Researcher: What is the target?

Modeller: It is a GNAT family acetyltransferase from Haloarculaceae, possibly a single domain of the full protein.

Researcher: The target sequence is: MEITTGTVDDVDAVVDQWVSLARGQREYDSHIAPERNRATVREATLRRIVADELLVAREDGELAGFVMFTVESGQYEQDVQRGVVQNLYVAPPYRRQGIGTRLLAATEERFADSGVDRVALNVMAANEDARRFYRRHGYEPHRVELEKPVESDTL

The starting design, a 64-residue minibinder, is: SDDDDADDDAAINELLMEVLAQGGTAAALMRFLRRYGDRMTPDKRKLVMMFIEVALEQEYERRQ

Modelled complex:
């Protein structure tokens, strides 16, 4: 198993795995349309490649997983620099082999080398396995997103 | 030794990031490819061409 910086030759495989990730997130009540976002994700993947912000894990030439990340920028000045893990995915046949841990560790190393002070990410609330995974790696809740349906009385 | 190609690729990548930060329109990316294409690695050229395809598709969709 080898982790490398993503290149243009990885784009199609990464986009396919992103769609699989998005489909799986529907189980946890994600509102993201998987297939309809393929073109958007292709552009996002290309932007990550330009910035060296895509890592891929390959085993026997097959894409086992990927991680996209970026250094946070915003309109408000902050007293810390944050790195954001946007997506981390390991395909089902390759799970429970430590690949997710190794992708995350490689990302954190890249952030440390870039002078990042904190690493942030979002996890679907219902995804207990992912929440446990990140807690095991030192991540703690920082911000909570809440939602509720809008009631309609315009029948 | 001659390592001008490695220096060129890093410099071209920074310029590409600037074009993308300014929106990355099809016109801007085509001008970028025309100006720097001969100095790009094959992978970089393929990357820029893929960006142009995406930009053109998005611009076409806005006209529909």

Where does it sit on the target?

Modeller: It lies against a mostly helical patch, where the target's nonpolar Val8, Leu46, Ile49 and Val50 are flanked by its charged Asp9, Glu43 and Arg47. The binder faces this site with its first and third helices. All structures and binding outcomes here are computed predictions, not laboratory measurements.

Researcher: Taking the starting design as the parent sequence, what do K46F and L47Y do together?

Modeller: This design underperforms in silico. In the binder's third helix, Lys46 forms a salt bridge with target Asp9, and Leu47 nestles among target Val8, Leu46, Ile49 and Val50. The variant cannot be placed reliably. Losing the charge or crowding the nonpolar patch could each be responsible.

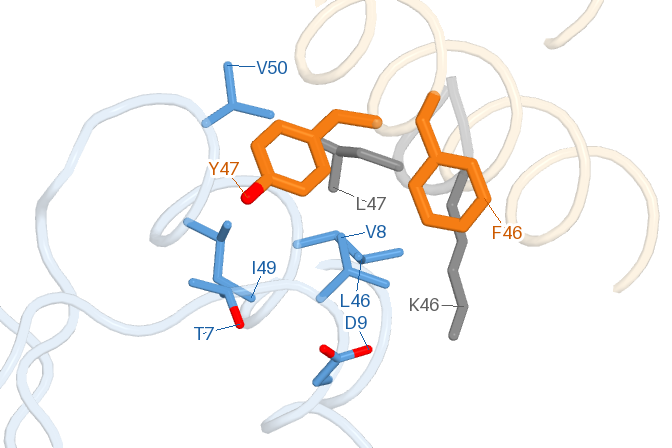
K46F and L47Y near target Val8, Asp9, Leu46, Ile49 and Val50, with old side chains gray, new ones orange and target residues blue. Dashes in these pictures mark polar contacts in a single prediction; the text goes by what most predictions agree on, which may be fewer bonds.

Researcher: What about L20F, in the first helix?

Modeller: Predicted binding is reduced. Binder Leu20 rests against target Val50 and makes a backbone hydrogen bond to target Arg47. No dependable arrangement emerges with phenylalanine, whose rigid ring may fit this spot poorly.

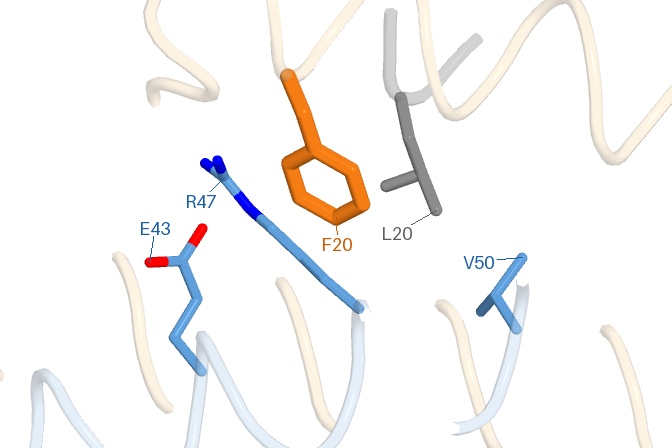
L20F with target Glu43, Arg47 and Val50.

Researcher: And K46R with Q58K?

Modeller: Predicted binding is essentially unchanged, so the parent sequence stays. Binder Arg46 keeps the salt bridge to target Asp9 but loses lysine's contact with target Val8. Binder Lys58 replaces a hydrogen bond to target Glu43 with a salt bridge. The effects may be small or may cancel.

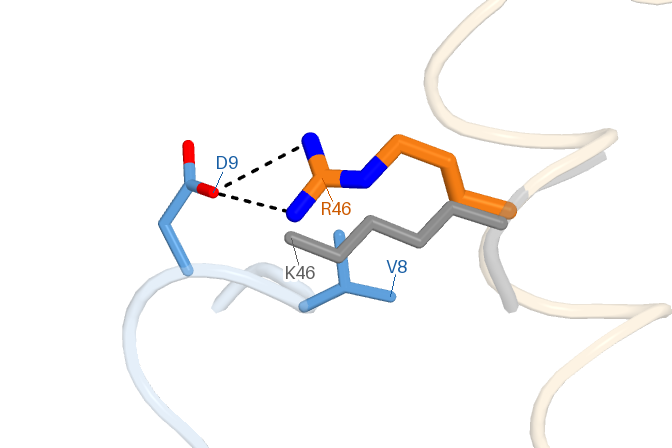
K46R beside target Val8 and Asp9.

Researcher: How does L47A fare?

Modeller: It performs about as well as the parent sequence in silico and is not kept. Alanine only grazes target Val8, Ile49 and Val50, and binder Asn13 and Met17 lose their contacts with that valine at 50. However, binder Lys44 now reaches target Val50 and forms a salt bridge with target Asp52, so a rearranged interface may compensate.

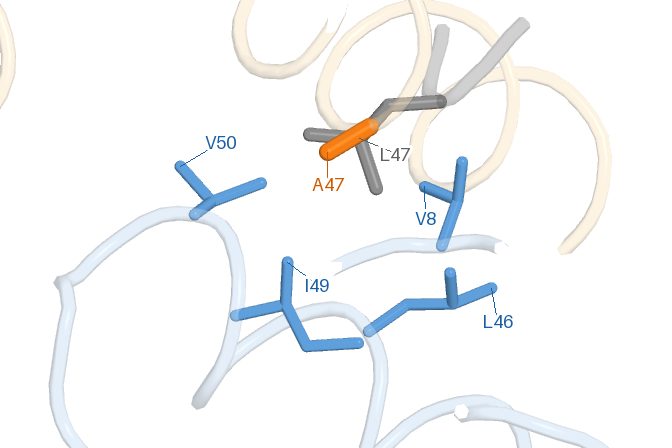
L47A among target Val8, Leu46, Ile49 and Val50.

Researcher: What happens with G23F, F51I and V54A?

Modeller: Together they are predicted to destabilize the complex. In the parent sequence, the loop residue Gly23 brushes target Arg47, Phe51 covers target Leu46, Arg47 and Val50, and Val54 meets target Glu43. The variant's position is uncertain, and added bulk in the loop cannot be separated from lost bulk in the helix.

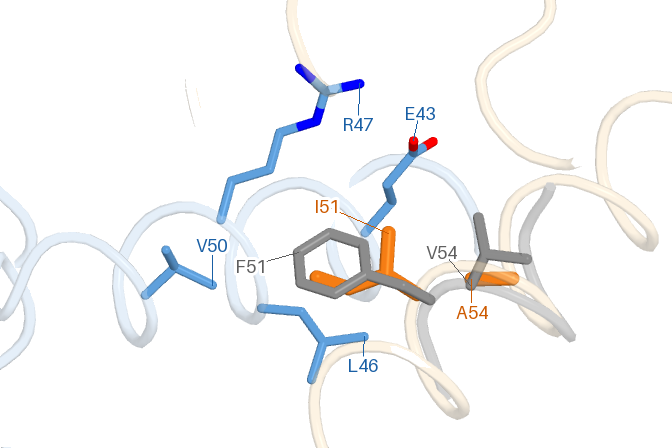
F51I and V54A facing target Glu43, Leu46, Arg47 and Val50.

Researcher: And L20I with L47G?

Modeller: The pair underperforms in silico. Both binder leucines touch target Val50, and the new design has no trustworthy placement. Isoleucine branches closer to the backbone, while glycine removes the side chain and tends to loosen helices. Either could matter.

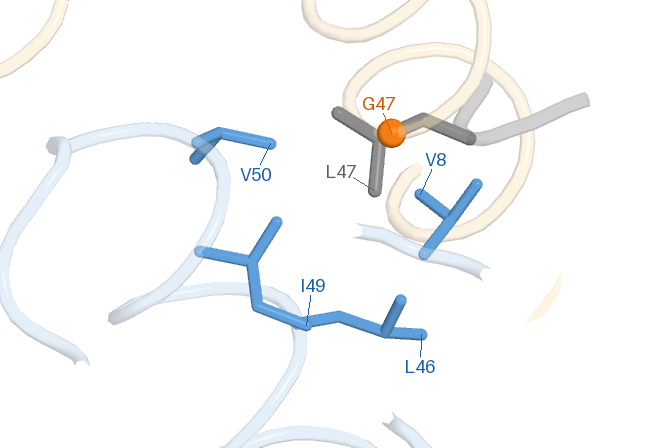
L47G with target Val8, Leu46, Ile49 and Val50.

Researcher: What do L16N and F51Q do?

Modeller: They reduce predicted binding. Binder Leu16 and Phe51 both help cover target Val50, and with amides in their places the docking is unresolved. Polar groups plausibly suit that greasy surface poorly, though neither substitution is isolated.

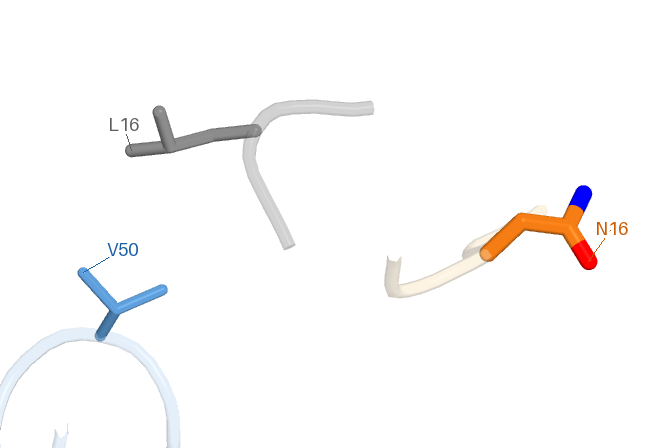
L16N near target Val50, with the variant laid onto the earlier design's pose.

Researcher: How about L16F?

Modeller: It is predicted to destabilize the complex. Leucine's contact with target Val50 gives way to an uncertain binding arrangement. Phenylalanine is also hydrophobic, so I infer that shape matters here too.

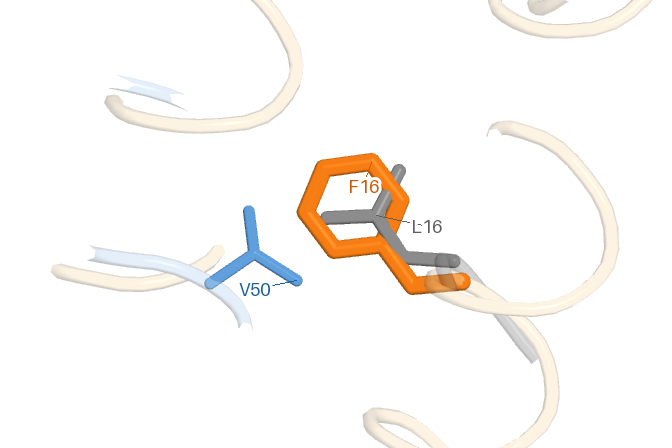
L16F beside target Val50.

Researcher: What does M17K do?

Modeller: It outperforms the starting design in silico and becomes the parent sequence. In the first helix, lysine lies against target Val50 as methionine does, and binder Asp43 gains a contact with target Val8. Lysine's hydrocarbon stem can stand in for a nonpolar side chain while its charged tip stays in water, but the contacts do not fully explain the gain.

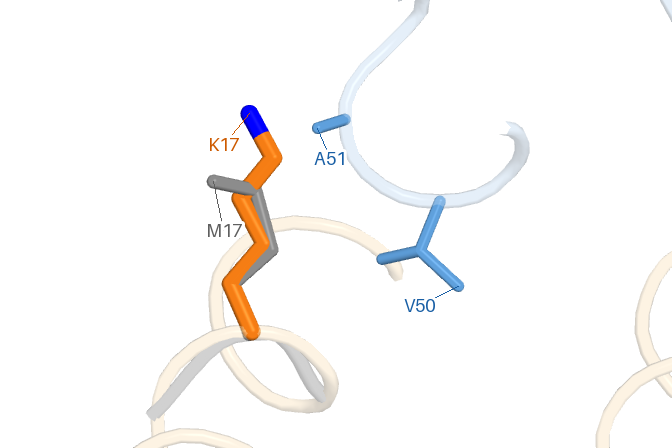
M17K near target Val50 and Ala51.

Researcher: And D43Q, F51L and R62A together?

Modeller: Predicted binding is improved, and all three join the parent sequence. Binder Asp43 sits close to the similarly charged target Asp9, whereas Gln43 hydrogen-bonds to it. Binder Leu51 keeps only target Leu46 from phenylalanine's partners, and binder Gly23 gains a backbone hydrogen bond to target Arg47. Binder position 62 has no lasting target contact either way. Relief of charge repulsion is plausible, but the credit belongs to the set.

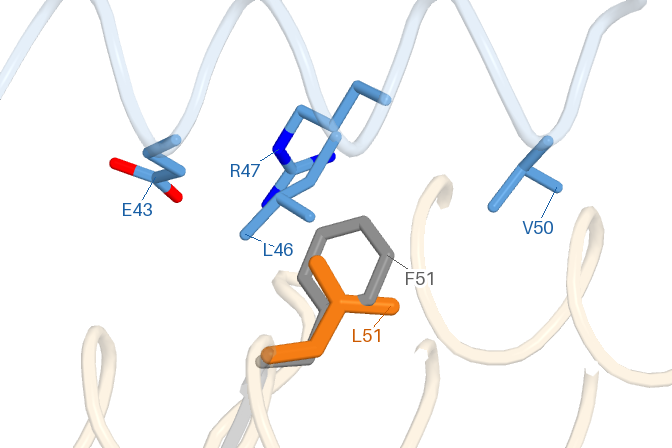
F51L with target Glu43, Leu46, Arg47 and Val50.

Researcher: What does L20F do in this parent sequence?

Modeller: It underperforms by a wide margin in silico. Like leucine, the ring touches target Arg47 and Val50, but the backbone hydrogen bond disappears. Binder Lys17 also loses target Val50, and binder Leu47 loses target Leu46. The extra bulk seems to disturb its neighbours' fit.

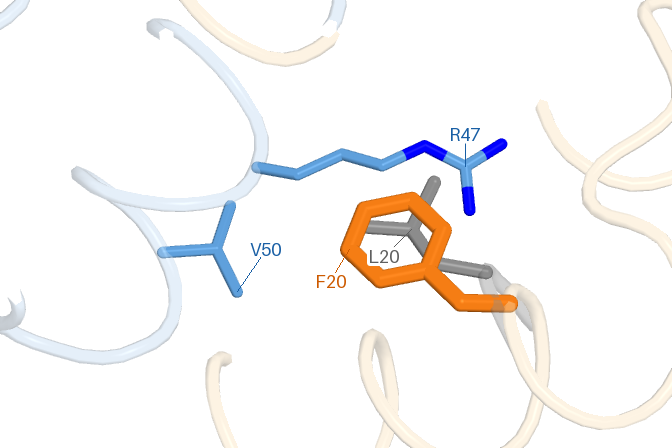
L20F against target Arg47 and Val50.

Researcher: What about Q43R?

Modeller: Predicted binding is sharply reduced. Binder Gln43 hydrogen-bonds to target Asp9, and although arginine could in principle pair with that acid, no reliable complex emerges. Its length, or its charge close to binder Lys46, may be the difficulty.

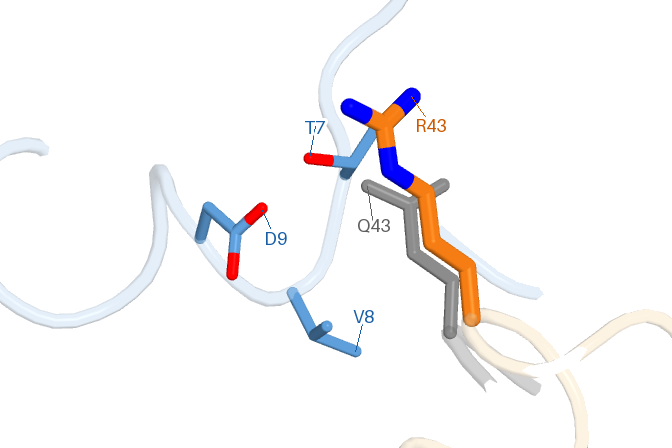
Q43R near target Thr7, Val8 and Asp9.

Researcher: And L47E?

Modeller: That substitution is predicted to destabilize the complex greatly. It puts a carboxylate where leucine meets target Val8, Leu46, Ile49 and Val50, and the binder's placement becomes uncertain. Since alanine is tolerated in the starting design, the cost of burying a charge is a likelier cause than lost contact alone.

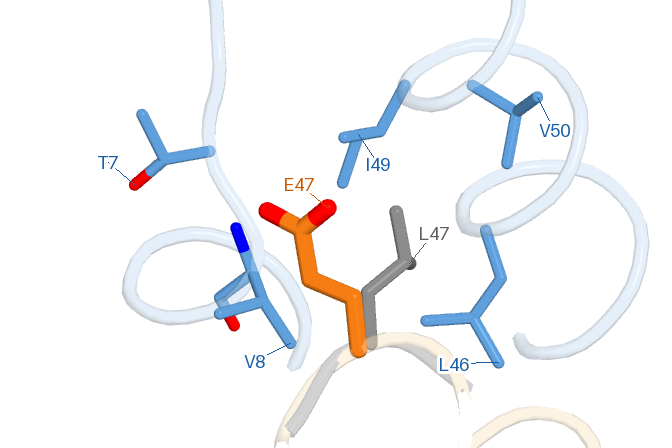
L47E among target Val8, Leu46, Ile49 and Val50, with the variant laid onto the earlier design's pose.

Researcher: How does K17A fare?

Modeller: It strongly underperforms in silico, with no convincing docked structure. Methionine and lysine both reach target Val50 from this position, and alanine is probably too short to do so.

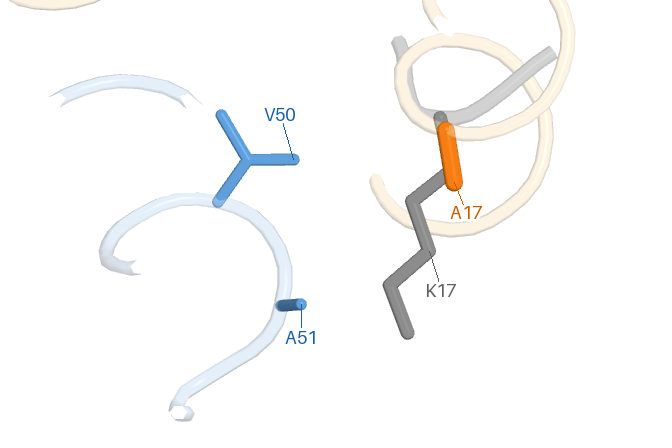
K17A near target Val50 and Ala51.

Researcher: What do K46S and L47R do?

Modeller: Predicted binding is greatly reduced, and the arrangement is unresolved. Serine cannot reproduce lysine's salt bridge to target Asp9, while arginine brings charge to leucine's place in the nonpolar patch. Both are plausible liabilities.

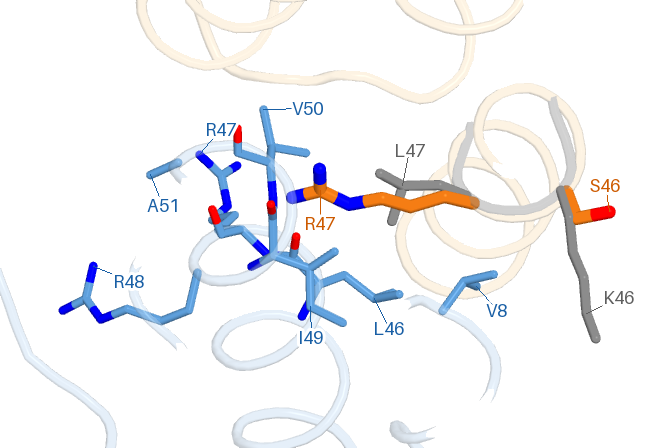
K46S and L47R near target Val8, Leu46, Ile49 and Val50, with the variant laid onto the earlier design's pose.

Researcher: And L16M with K46F?

Modeller: This design heavily underperforms in silico and cannot be positioned with confidence. Methionine replaces a leucine touching target Val50, and phenylalanine removes a charged partner of target Asp9. Every design lacking a positive charge at binder position 46 fares worse, but each also carries another substitution.

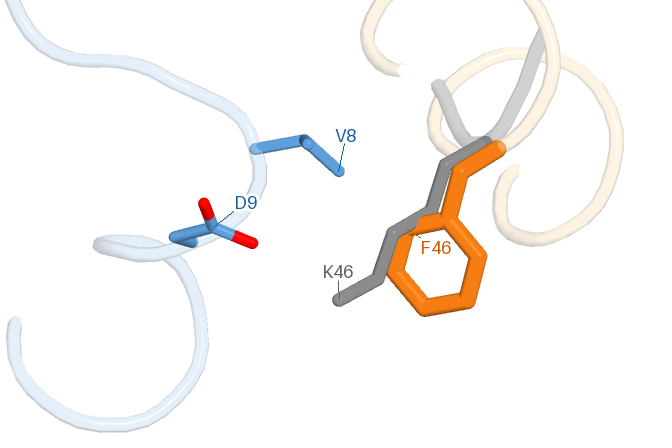
K46F beside target Val8 and Asp9, with the variant laid onto the earlier design's pose.

Researcher: What happens with Q58L?

Modeller: It is predicted to stabilize the complex substantially and enters the parent sequence. Near the end of the third helix, Gln58 by now rests against target Glu43 without its initial hydrogen bond. Leucine keeps that contact and adds target Ala39, which binder Val54 and Glu57 now also touch. A nonpolar side chain appears to seat this end of the helix more closely, against the alanine and the glutamate's hydrocarbon stem.

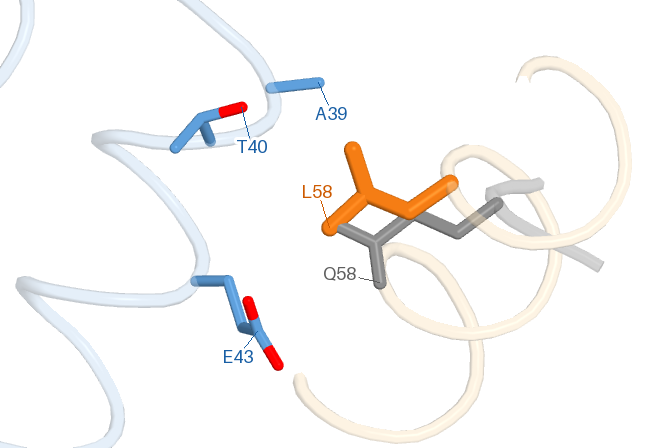
Q58L with target Ala39, Thr40 and Glu43.

Researcher: What does L16F do with that in place?

Modeller: Predicted binding is much reduced. The ring extends beyond target Val50 to Arg47 and Ala51, but binder Asn13 and Leu20 lose their hydrogen bonds, and binder Lys17 leaves target Val50. New contacts include a salt bridge from binder Lys17 to target Glu53, although binder Asp9 also approaches the like-charged target Asp52. The ring apparently shifts the first helix into a poorer fit.

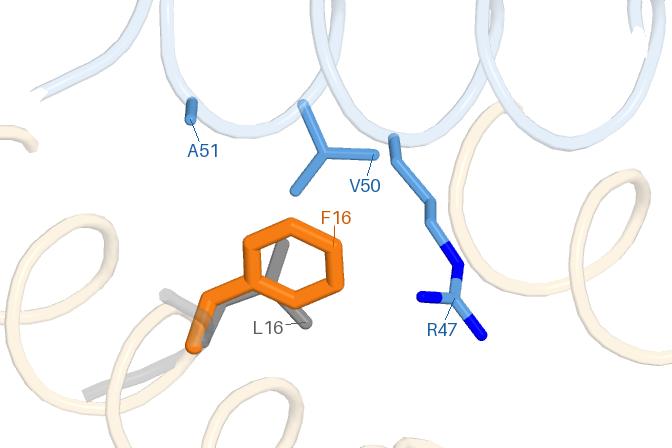
L16F near target Arg47, Val50 and Ala51, with the old binder laid onto the new pose.

Researcher: And R34E with M50A?

Modeller: The pair outperforms the parent sequence in silico, and both are kept. Binder position 34, in the second helix, makes no persistent target contact with either residue. Binder Met50 touches target Val8, Val11 and Leu46, while alanine retains only the leucine. The contacts do not explain this gain, and either substitution could drive it.

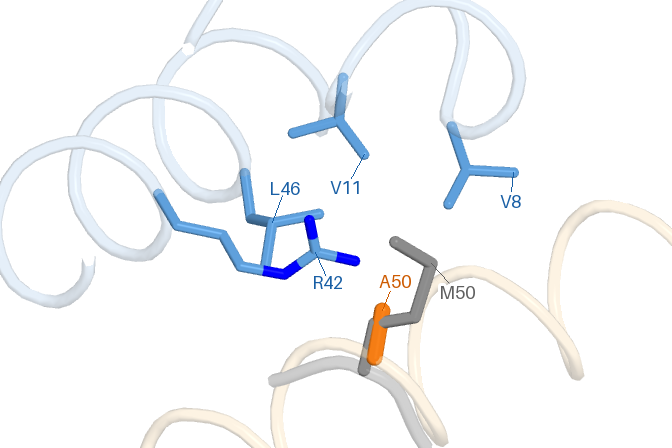
M50A with target Val8, Val11, Arg42 and Leu46.

Researcher: Which design comes out best overall?

Modeller: The one carrying M17K, R34E, D43Q, M50A, F51L, Q58L and R62A. It far outperforms the starting design in silico, and its interface is predicted with confidence.

Its sequence is: SDDDDADDDAAINELLKEVLAQGGTAAALMRFLERYGDRMTPQKRKLVMALIEVALELEYEARQ

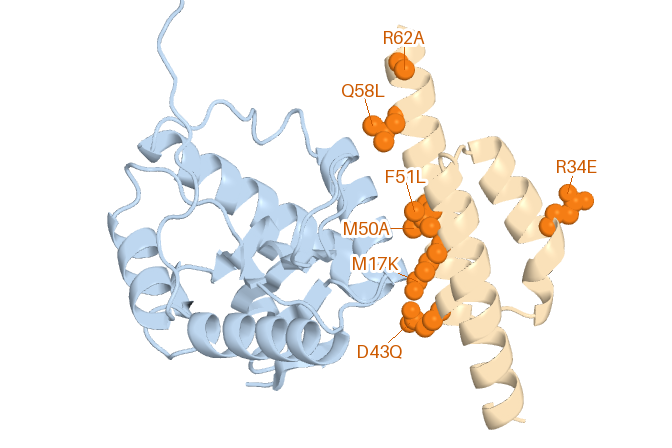
The whole final complex, with the target pale blue, the binder pale orange and side chains that differ from the start as orange spheres.

Researcher: What does this target want from a binder?

Modeller: The predictions favor close nonpolar cover around target Val50, from leucines at binder positions 16 and 20 and a long side chain, preferably lysine, at 17. Hydrogen bonds border this patch, from binder Asn13 to the backbone of target Val50 and from the backbone of binder Leu20 and Gly23 to target Arg47.

In the binder's third helix, they favor a nonpolar residue such as leucine at 47, with neutral Gln43 and positive Lys46 facing target Asp9. Binder Ala50 and Leu51 suffice against target Leu46, though each arrives with other substitutions. Binder Val54 and especially Leu58 extend the interface over target Ala39 and Glu43.

They argue against phenylalanine at binder positions 16 or 20, alanine at 17, arginine at 43 and a buried charge at 47, and more tentatively against removing the positive charge at 46. At this site, a larger side chain or an extra salt bridge does not by itself improve predicted binding.